A binder at this site on a putative acetyltransferase has to cover a surface where small, greasy and polar side chains sit close together. A helical stretch presents A75 and V76 between the hydroxyl of S72 and the polar Q79 and R80, while nearby strands offer H36, Y38 and P69. The problem is to bury the nonpolar parts without leaving polar groups short of partners.

All structures and outcomes here came from computation, and none was measured experimentally.

Target sequence: MEVIHDKVNNRFVINIDGLDSFVEYSLNEKEMNLYHTYTPPQLRGKGLAEKVVLSAIEYAKENSLKVIPSCSYVAVFMQRHPEYSELLK

Starting antibody Fv: VH: EVQLVESGGGLVQPGGSLRLSCSASGFNFSHYEMHWVRQVPGKGLVWISFTSPYGEEIAYADSVRGRFIISRDNAKNTLYLEMNNLRGEDTAVYYCARGPGSLDDWGQGTLVTVSS VL: DIQLTQSPDSLAVSLGERATINCKSSQSLLGNVVLAKFFNWYQQRPGQPPRLLIHWVSNRASGVPDRFSGSGFGTDFTLTITSLQAEDVAIYYCQQFLDLIFTFGQGTKLEIK

Predicted complex (target, then binder):
């Protein structure tokens, strides 16, 4: 299951059987705001939300962007992964 | 403008049930995490429950786990709290609140009184 | 479970003076810098619902006057109100977010002396 960076819709997404698990963002020159994480009920319990959020965080790191954790899932992810704490604004 | 309006409060006997509603307008409801917070008159704020935008993450305070059920209907822009097996200690004003990470908009509250 | 303890429980301050409210978390944050940033302050004026005042330790919410400021590190957080106004009479609550759980302090009542 591969995470696709959908730059048209500003999200990192995994599609399984026509259903999308994703994290949405907004972006400026310096910051990636991760404001919405969604996993359809049919896909829950598979670690998909973690995979899409991790992909977004790694993209921010590679592109020297600060991360704004504007939804509770991303906020908890950052709390549990202090190795990414320097990406926080 | 963002508006959150609670309804469904009232007087109920111990052991009874009640369902609260919070009607949302002025923002894209389906994009926001939603919360219930209660306040006993003259006392402090106590967080009750949270639901993610599509209901895949739900959390409850220990004091209500197993008795209260949070849910949402994004087609109707409405948040719900089903309260079962009510006790005197559940008497409070119940607020709905919007917030990713912080509670940036609050309703006016609806009073629930649990009394014989 | 996190407990947030505010001090003082109440205070009276003269108009135009400085008010300081402290909040202490029972959980150590020294090994987790991220956790410190999920700390908020709310204002509740008499007869009104709460409103967000400060988020992310020190960021003023929209429409909040410059006289309100937040600071903190570790387990100790502070709300400061300079040049106190009559409209600042309210109860102030600190709040911390950890692992999907929201915890409020017990509240601090601010009055005009």
């Amino acid at each position: 299951m591969e995470v696709i960076h959908d730059k048209v819709n500003n999200r990192f997404v995994i599609n399984i059987d026509g259903l999308d698990s994703f994290v949405e963002y907004s972006l400026n020159e310096k910051e990636m705001n991760l404001y919405h994480t969604y996993t359809p009920p049919q896909l829950r319990g598979k670690g998909l939300a973690e995979k899409v959020v991790l992909s977004a965080i790694e993209y921010a790191k590679e592109n020297s962007l600060k991360v704004i954790p504007s939804c509770s899932y991303v906020a908890v992810f950052m709390q549990r992964h202090p190795e990414y704490s320097e990406l926080l604004k | 403008e963002v508006q959150l309006v609670e309804s469904g409060g009232g007087l109920v006997q111990p052991g009874g049930s009640l369902r609260l509603s919070c009607s949302a307008s002025g923002f894209n409801f389906s994009h926001y995490e939603m919360h219930w917070v209660r306040q006993v008159p003259g006392k402090g704020l106590v967080w009750i429950s949270f639901t993610s935008p599509y209901g895949e993450e739900i959390a409850y305070a220990d004091s209500v786990r197993g008795r209260f059920i949070i849910s949402r209907d994004n087609a109707k822009n409405t948040l719900y709290l089903e309260m079962n097996n009510l006790r005197g200690e559940d008497t409070a004003v119940y607020y709905c609140a919007r917030g990713p990470g912080s509670l940036d908009d609050w309703g006016q509250g609806t009073l629930v009184t649990v009394s014989s | 479970d996190i407990q947030l303890t505010q001090s003082p429980d109440s205070l009276a301050v003269s108009l135009g003076e400085r008010a300081t409210i402290n909040c202490k978390s029972s959980q150590s944050l020294l090994g987790n810098v991220v956790l410190a940033k999920f700390f908020n302050w709310y204002q509740q004026r008499p007869g009104q619902p709460p409103r967000l005042l400060i988020h992310w330790v020190s960021n003023r919410a929209s429409g909040v006057p410059d006289r309100f400021s937040g600071s903190g590190f570790g387990t100790d957080f502070t709300l400061t109100i300079t040049s106190l106004q009559a409209e600042d009479v309210a109860i102030y609550y600190c709040q911390q977010f950890l692992d999907l759980i929201f915890t409020f302090g017990q509240g601090t009542k601010l009055e005009i002396k």

Numbering is sequential along each chain. Antibody residues are marked heavy or light, and unmarked residues belong to the target. Each round modified the baseline, the best design up to that point.

Round 1 combined heavy E57L with light L100F, and predicted engagement of the target intensified. In CDR-L3, light F100 lay against S72 and V76 as the leucine had, offering a broader nonpolar face. In CDR-H2, heavy L57 grazed S72 and Y73, where the glutamate had only brushed Y73. Heavy E33 lost its contact with C71. Either the larger ring or the removal of a charge could have helped, and both substitutions entered the baseline.

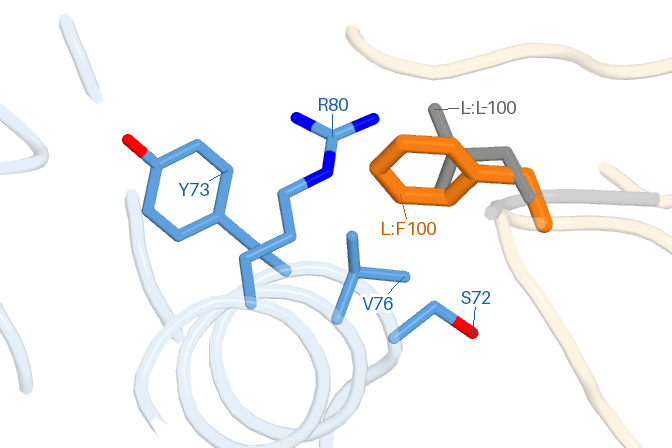
Light L100F beside target S72, Y73, V76 and R80, with the old side chain gray, the new one orange and target residues blue. Here and below, any dashes link polar atoms that lie close in one sampled model; only those that persist from model to model count as bonds in the text.

Following light F97M in round 2, the target was expected to be bound about as well as by the baseline. The CDR-L3 phenylalanine had rested on S72, A75 and V76, with its backbone hydrogen-bonded to Q79. Methionine kept that bond and lay against V76 and Q79, so a long, flexible nonpolar chain apparently could stand in for the ring. The baseline kept phenylalanine.

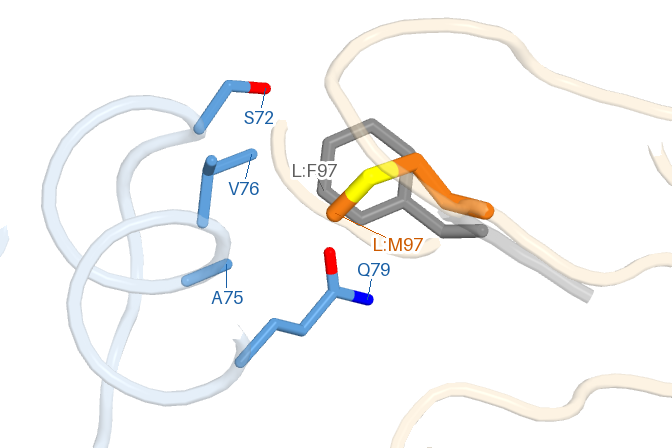
Light F97M with target S72, A75, V76 and Q79.

Round 3 tried light F38I, and predicted binding went down. In CDR-L1, the ring had spanned P69, A75 and Q79, whereas isoleucine did not reach P69. The antibody shifted, bringing heavy H31 against Y35 and breaking a hydrogen bond from light K37 to the K89 backbone. The ring's reach probably helped to seat the light chain, and it was retained.

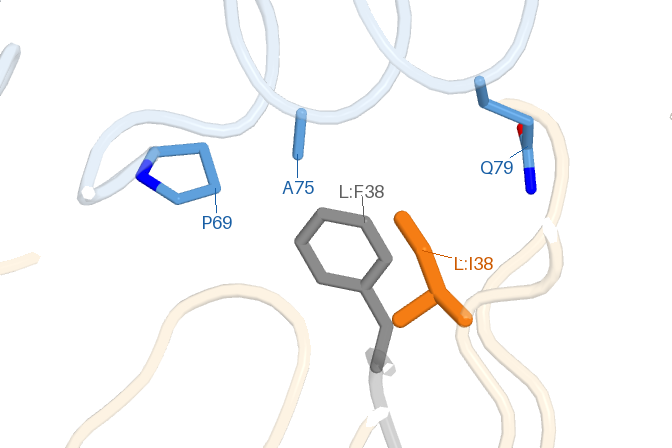
Light F38I with target P69, A75 and Q79.

The light F97L variant of round 4 was predicted to bind less avidly than the baseline. Leucine preserved the backbone bond to Q79 but gave up the contacts with S72, A75 and V76. Although nonpolar, it seemed to lack the reach of phenylalanine or methionine, and it was dropped.

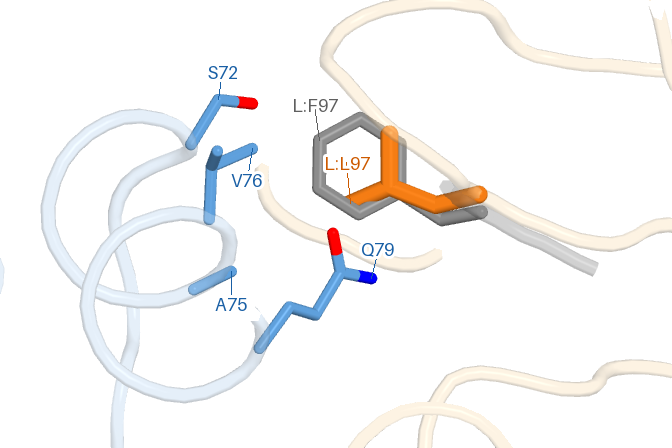
Light F97L with target S72, A75, V76 and Q79.

With light L98F in round 5, modelled engagement strengthened. Both side chains at this CDR-L3 position only skimmed Q79, so local contacts did not explain the gain. Elsewhere, heavy L57 settled against S72, perhaps reflecting a small adjustment of the interface. Light F98 was carried forward.

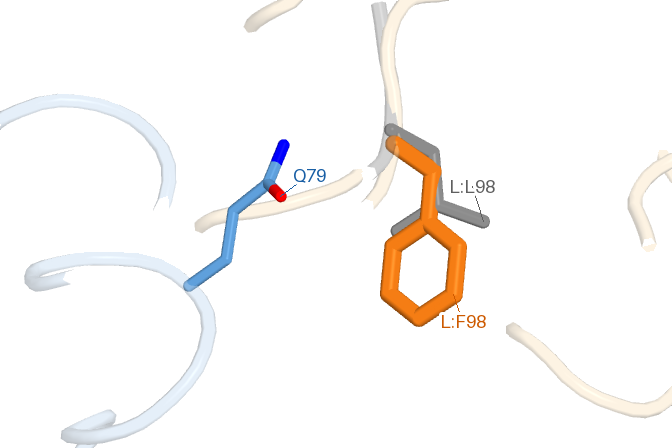
Light L98F with target Q79.

After heavy N28T and light V34F in round 6, the target was predicted to be bound worse than by the baseline. Neither residue at heavy 28, in CDR-H1, made lasting contact. In CDR-L1, however, valine had nestled among M78, Q79, S85 and L88, and phenylalanine retained only S85. The ring was plausibly too large for that niche, though it was not tested alone. Both substitutions were discarded.

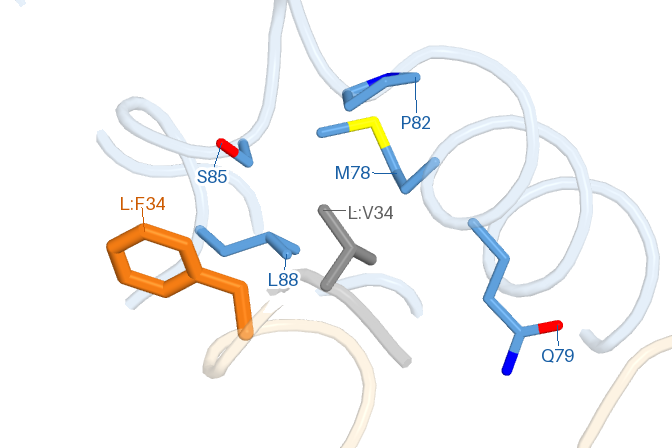
Light V34F with target M78, Q79, P82, S85 and L88.

Round 7 paired light N32R with light F97Y, and computed binding fell sharply. Light N32, in CDR-L1, had hydrogen-bonded to the Q79 backbone, and light F97 had covered S72, A75 and V76. The variant could not be placed reliably on the target, leaving no new contacts to interpret. A long cation or an added hydroxyl might each have disturbed this region. The baseline stood.

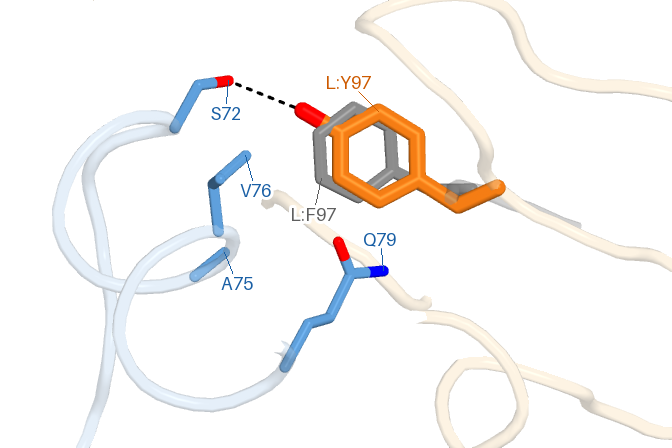
Light F97Y with target S72, A75, V76 and Q79.

The round 8 variant, with heavy F50E and heavy Y54V, was expected to bind far less avidly than the baseline. Heavy E50 exchanged the ring's packing against S72 for a hydrogen bond, and heavy V54 still touched H36, as the tyrosine had. Heavy E33 gained contacts with C71 and S72, while heavy L57 left S72 and light V34 left L88. Losing aromatic surface from CDR-H2 and bringing another carboxylate to S72 may both have been costly. Neither substitution was kept.

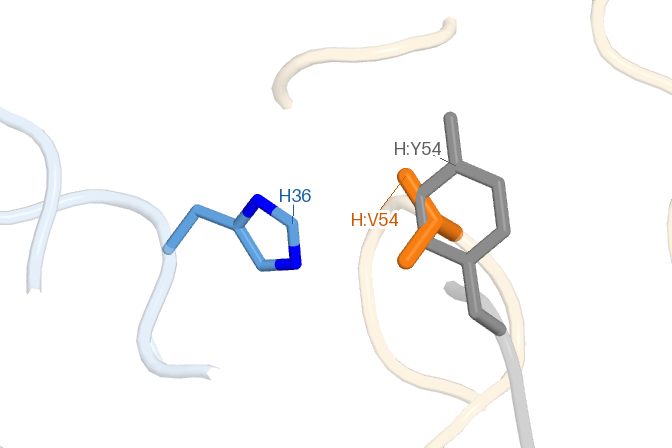
Heavy Y54V with target H36.

Round 9 introduced light V57L, and predicted engagement increased. This CDR-L2 position had no persistent target contact before or after, and the only contact change was that heavy L57 moved off S72. The contacts therefore gave no explanation, although an indirect effect on the neighboring light W56 was conceivable. Light L57 joined the baseline.

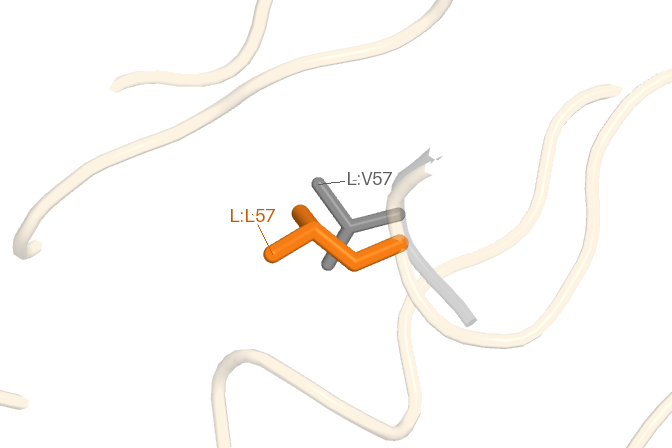
Light V57L, with no target residue close enough to be drawn.

Following light F97I in round 10, the target was expected to be bound much worse than by the baseline. The backbone bond to Q79 survived, but the contacts with S72, A75 and V76 vanished, even as heavy E33 gained a hold on S72. Branching next to the backbone may have made isoleucine a particularly awkward fit. It was set aside.

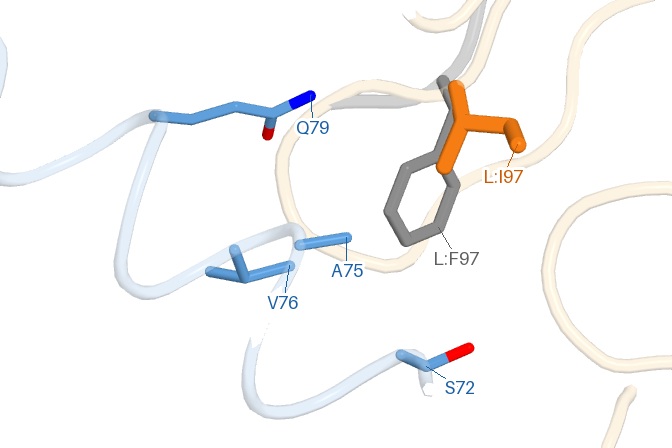
Light F97I with target S72, A75, V76 and Q79.

For light F97N in round 11, predicted binding declined. Again only the backbone bond to Q79 remained at this position, and a short polar amide was presumably poor cover for A75 and V76. New contacts from heavy E33 to the S72 backbone and from heavy P53 to H36 did not compensate, so the baseline was unchanged.

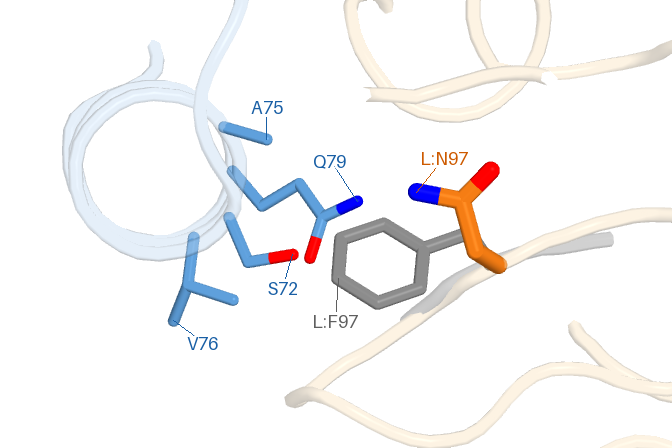
Light F97N with target S72, A75, V76 and Q79.

The light F97A variant of round 12 was predicted to bind more weakly than the baseline. The methyl group reached none of S72, A75 or V76, while the backbone bond to Q79 persisted. Heavy-chain gains at S72, H36 and Y38 did not offset the loss, suggesting that the ring itself contributed. Alanine was not adopted.

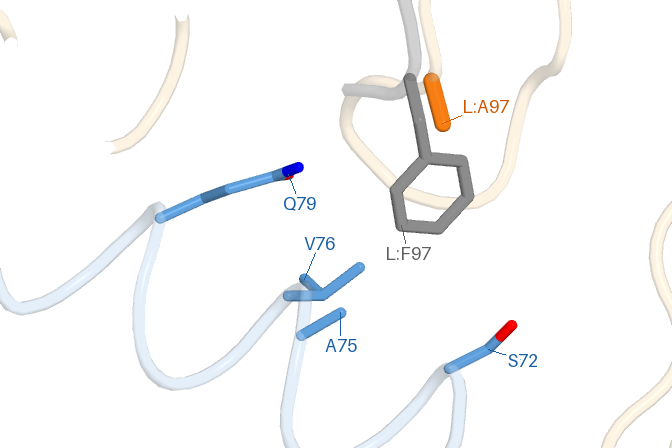
Light F97A with target S72, A75, V76 and Q79.

Round 13 brought heavy E56D and heavy G101T, and modelled engagement intensified. In CDR-H2, the shorter acid stayed against Y38 but traded a hydrogen bond with H36 for one with the T39 backbone. In CDR-H3, threonine lightly touched S72 and A75, where glycine had made no stable contact. Heavy E33 also closed in on C71 and S72, hydrogen-bonding to the latter's backbone. The gain could not be assigned to either substitution, and both were carried forward.

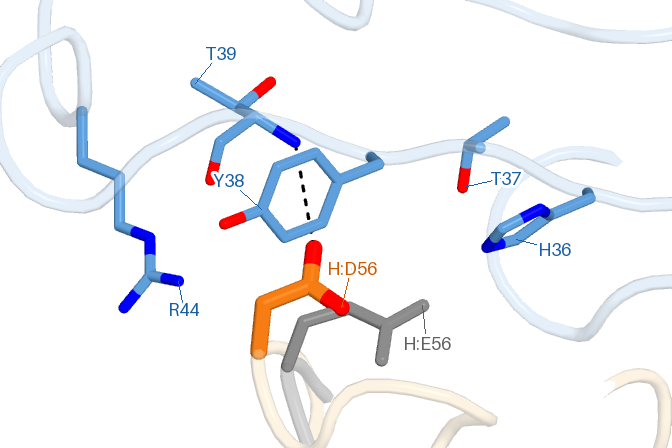
Heavy E56D with target H36, T37, Y38, T39 and R44.

Following heavy D56E and light F100G in round 14, the target was predicted to be bound far worse than by the baseline. The restored glutamate kept Y38 but lost the bond to T39. Glycine scarcely reached V76, whereas light F100 had by then covered S72, Y73 and V76. Uncovering that patch was a plausible cause, though the reversion may have shared the blame. Both were dropped.

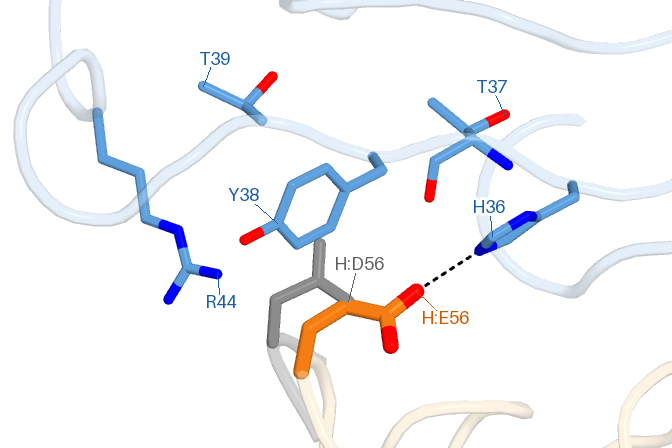
Heavy D56E with target H36, T37, Y38, T39 and R44.

Round 15 tested light F97Y alone, and computed binding went down. Tyrosine kept the contacts with S72, A75 and V76 and the backbone bond to Q79, and added a hydrogen bond to S72, but no longer packed against Q79. The new bond may not have repaid the cost of burying a hydroxyl. The drop was smaller than in round 7, hinting that light N32R had contributed there, although the baselines differed. Phenylalanine stayed.

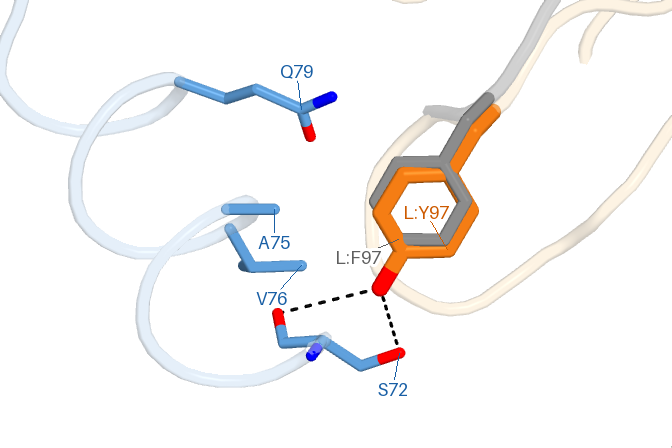
Light F97Y with target S72, A75, V76 and Q79.

The best design overall was that of round 13, carrying heavy E56D, E57L and G101T with light V57L, L98F and L100F. Its interface was modelled with confidence, and it was predicted to bind far better than the starting antibody.

Final sequence: VH: EVQLVESGGGLVQPGGSLRLSCSASGFNFSHYEMHWVRQVPGKGLVWISFTSPYGDLIAYADSVRGRFIISRDNAKNTLYLEMNNLRGEDTAVYYCARGPTSLDDWGQGTLVTVSS VL: DIQLTQSPDSLAVSLGERATINCKSSQSLLGNVVLAKFFNWYQQRPGQPPRLLIHWLSNRASGVPDRFSGSGFGTDFTLTITSLQAEDVAIYYCQQFFDFIFTFGQGTKLEIK

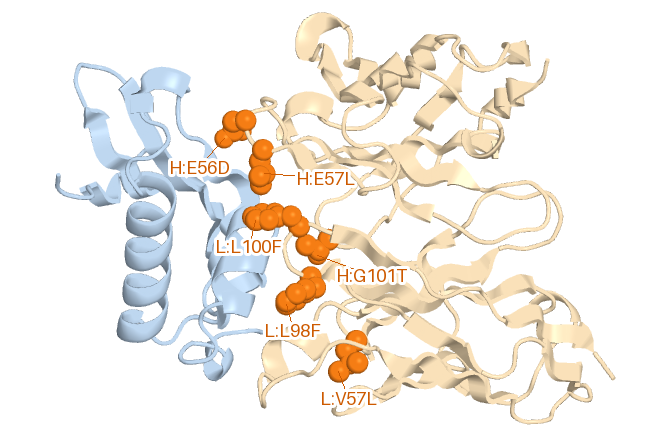
The final complex, with the target pale blue, the binder pale orange and side chains that differ from the start as orange spheres.

Overall, the predictions favored broad nonpolar cover of the helix from S72 to Q79. Light 97 was best served by phenylalanine, with methionine comparable, and light 38 by a ring that reached P69. The preferred designs also had phenylalanine at light 100 and a compact valine at light 34, though these were only varied alongside other substitutions. The same caveat applied to the aromatics at heavy 50 and 54, aspartate at heavy 56, leucine at heavy 57 and threonine at heavy 101. Light F98 and light L57 were each favored without a clear contact explanation.

Around this core, the final model placed acids at polar partners: heavy E33 at S72, heavy D56 at the T39 backbone and light D99 at R80, with the CDR-L3 backbone bonded to Q79. The predictions argued against short, branched or polar replacements at light 97 and, less directly, against bulk at light 34 or stripping the side chain from light 100. A new hydrogen bond to S72 did not rescue either variant in which a phenylalanine was replaced by the polar side chain that made it.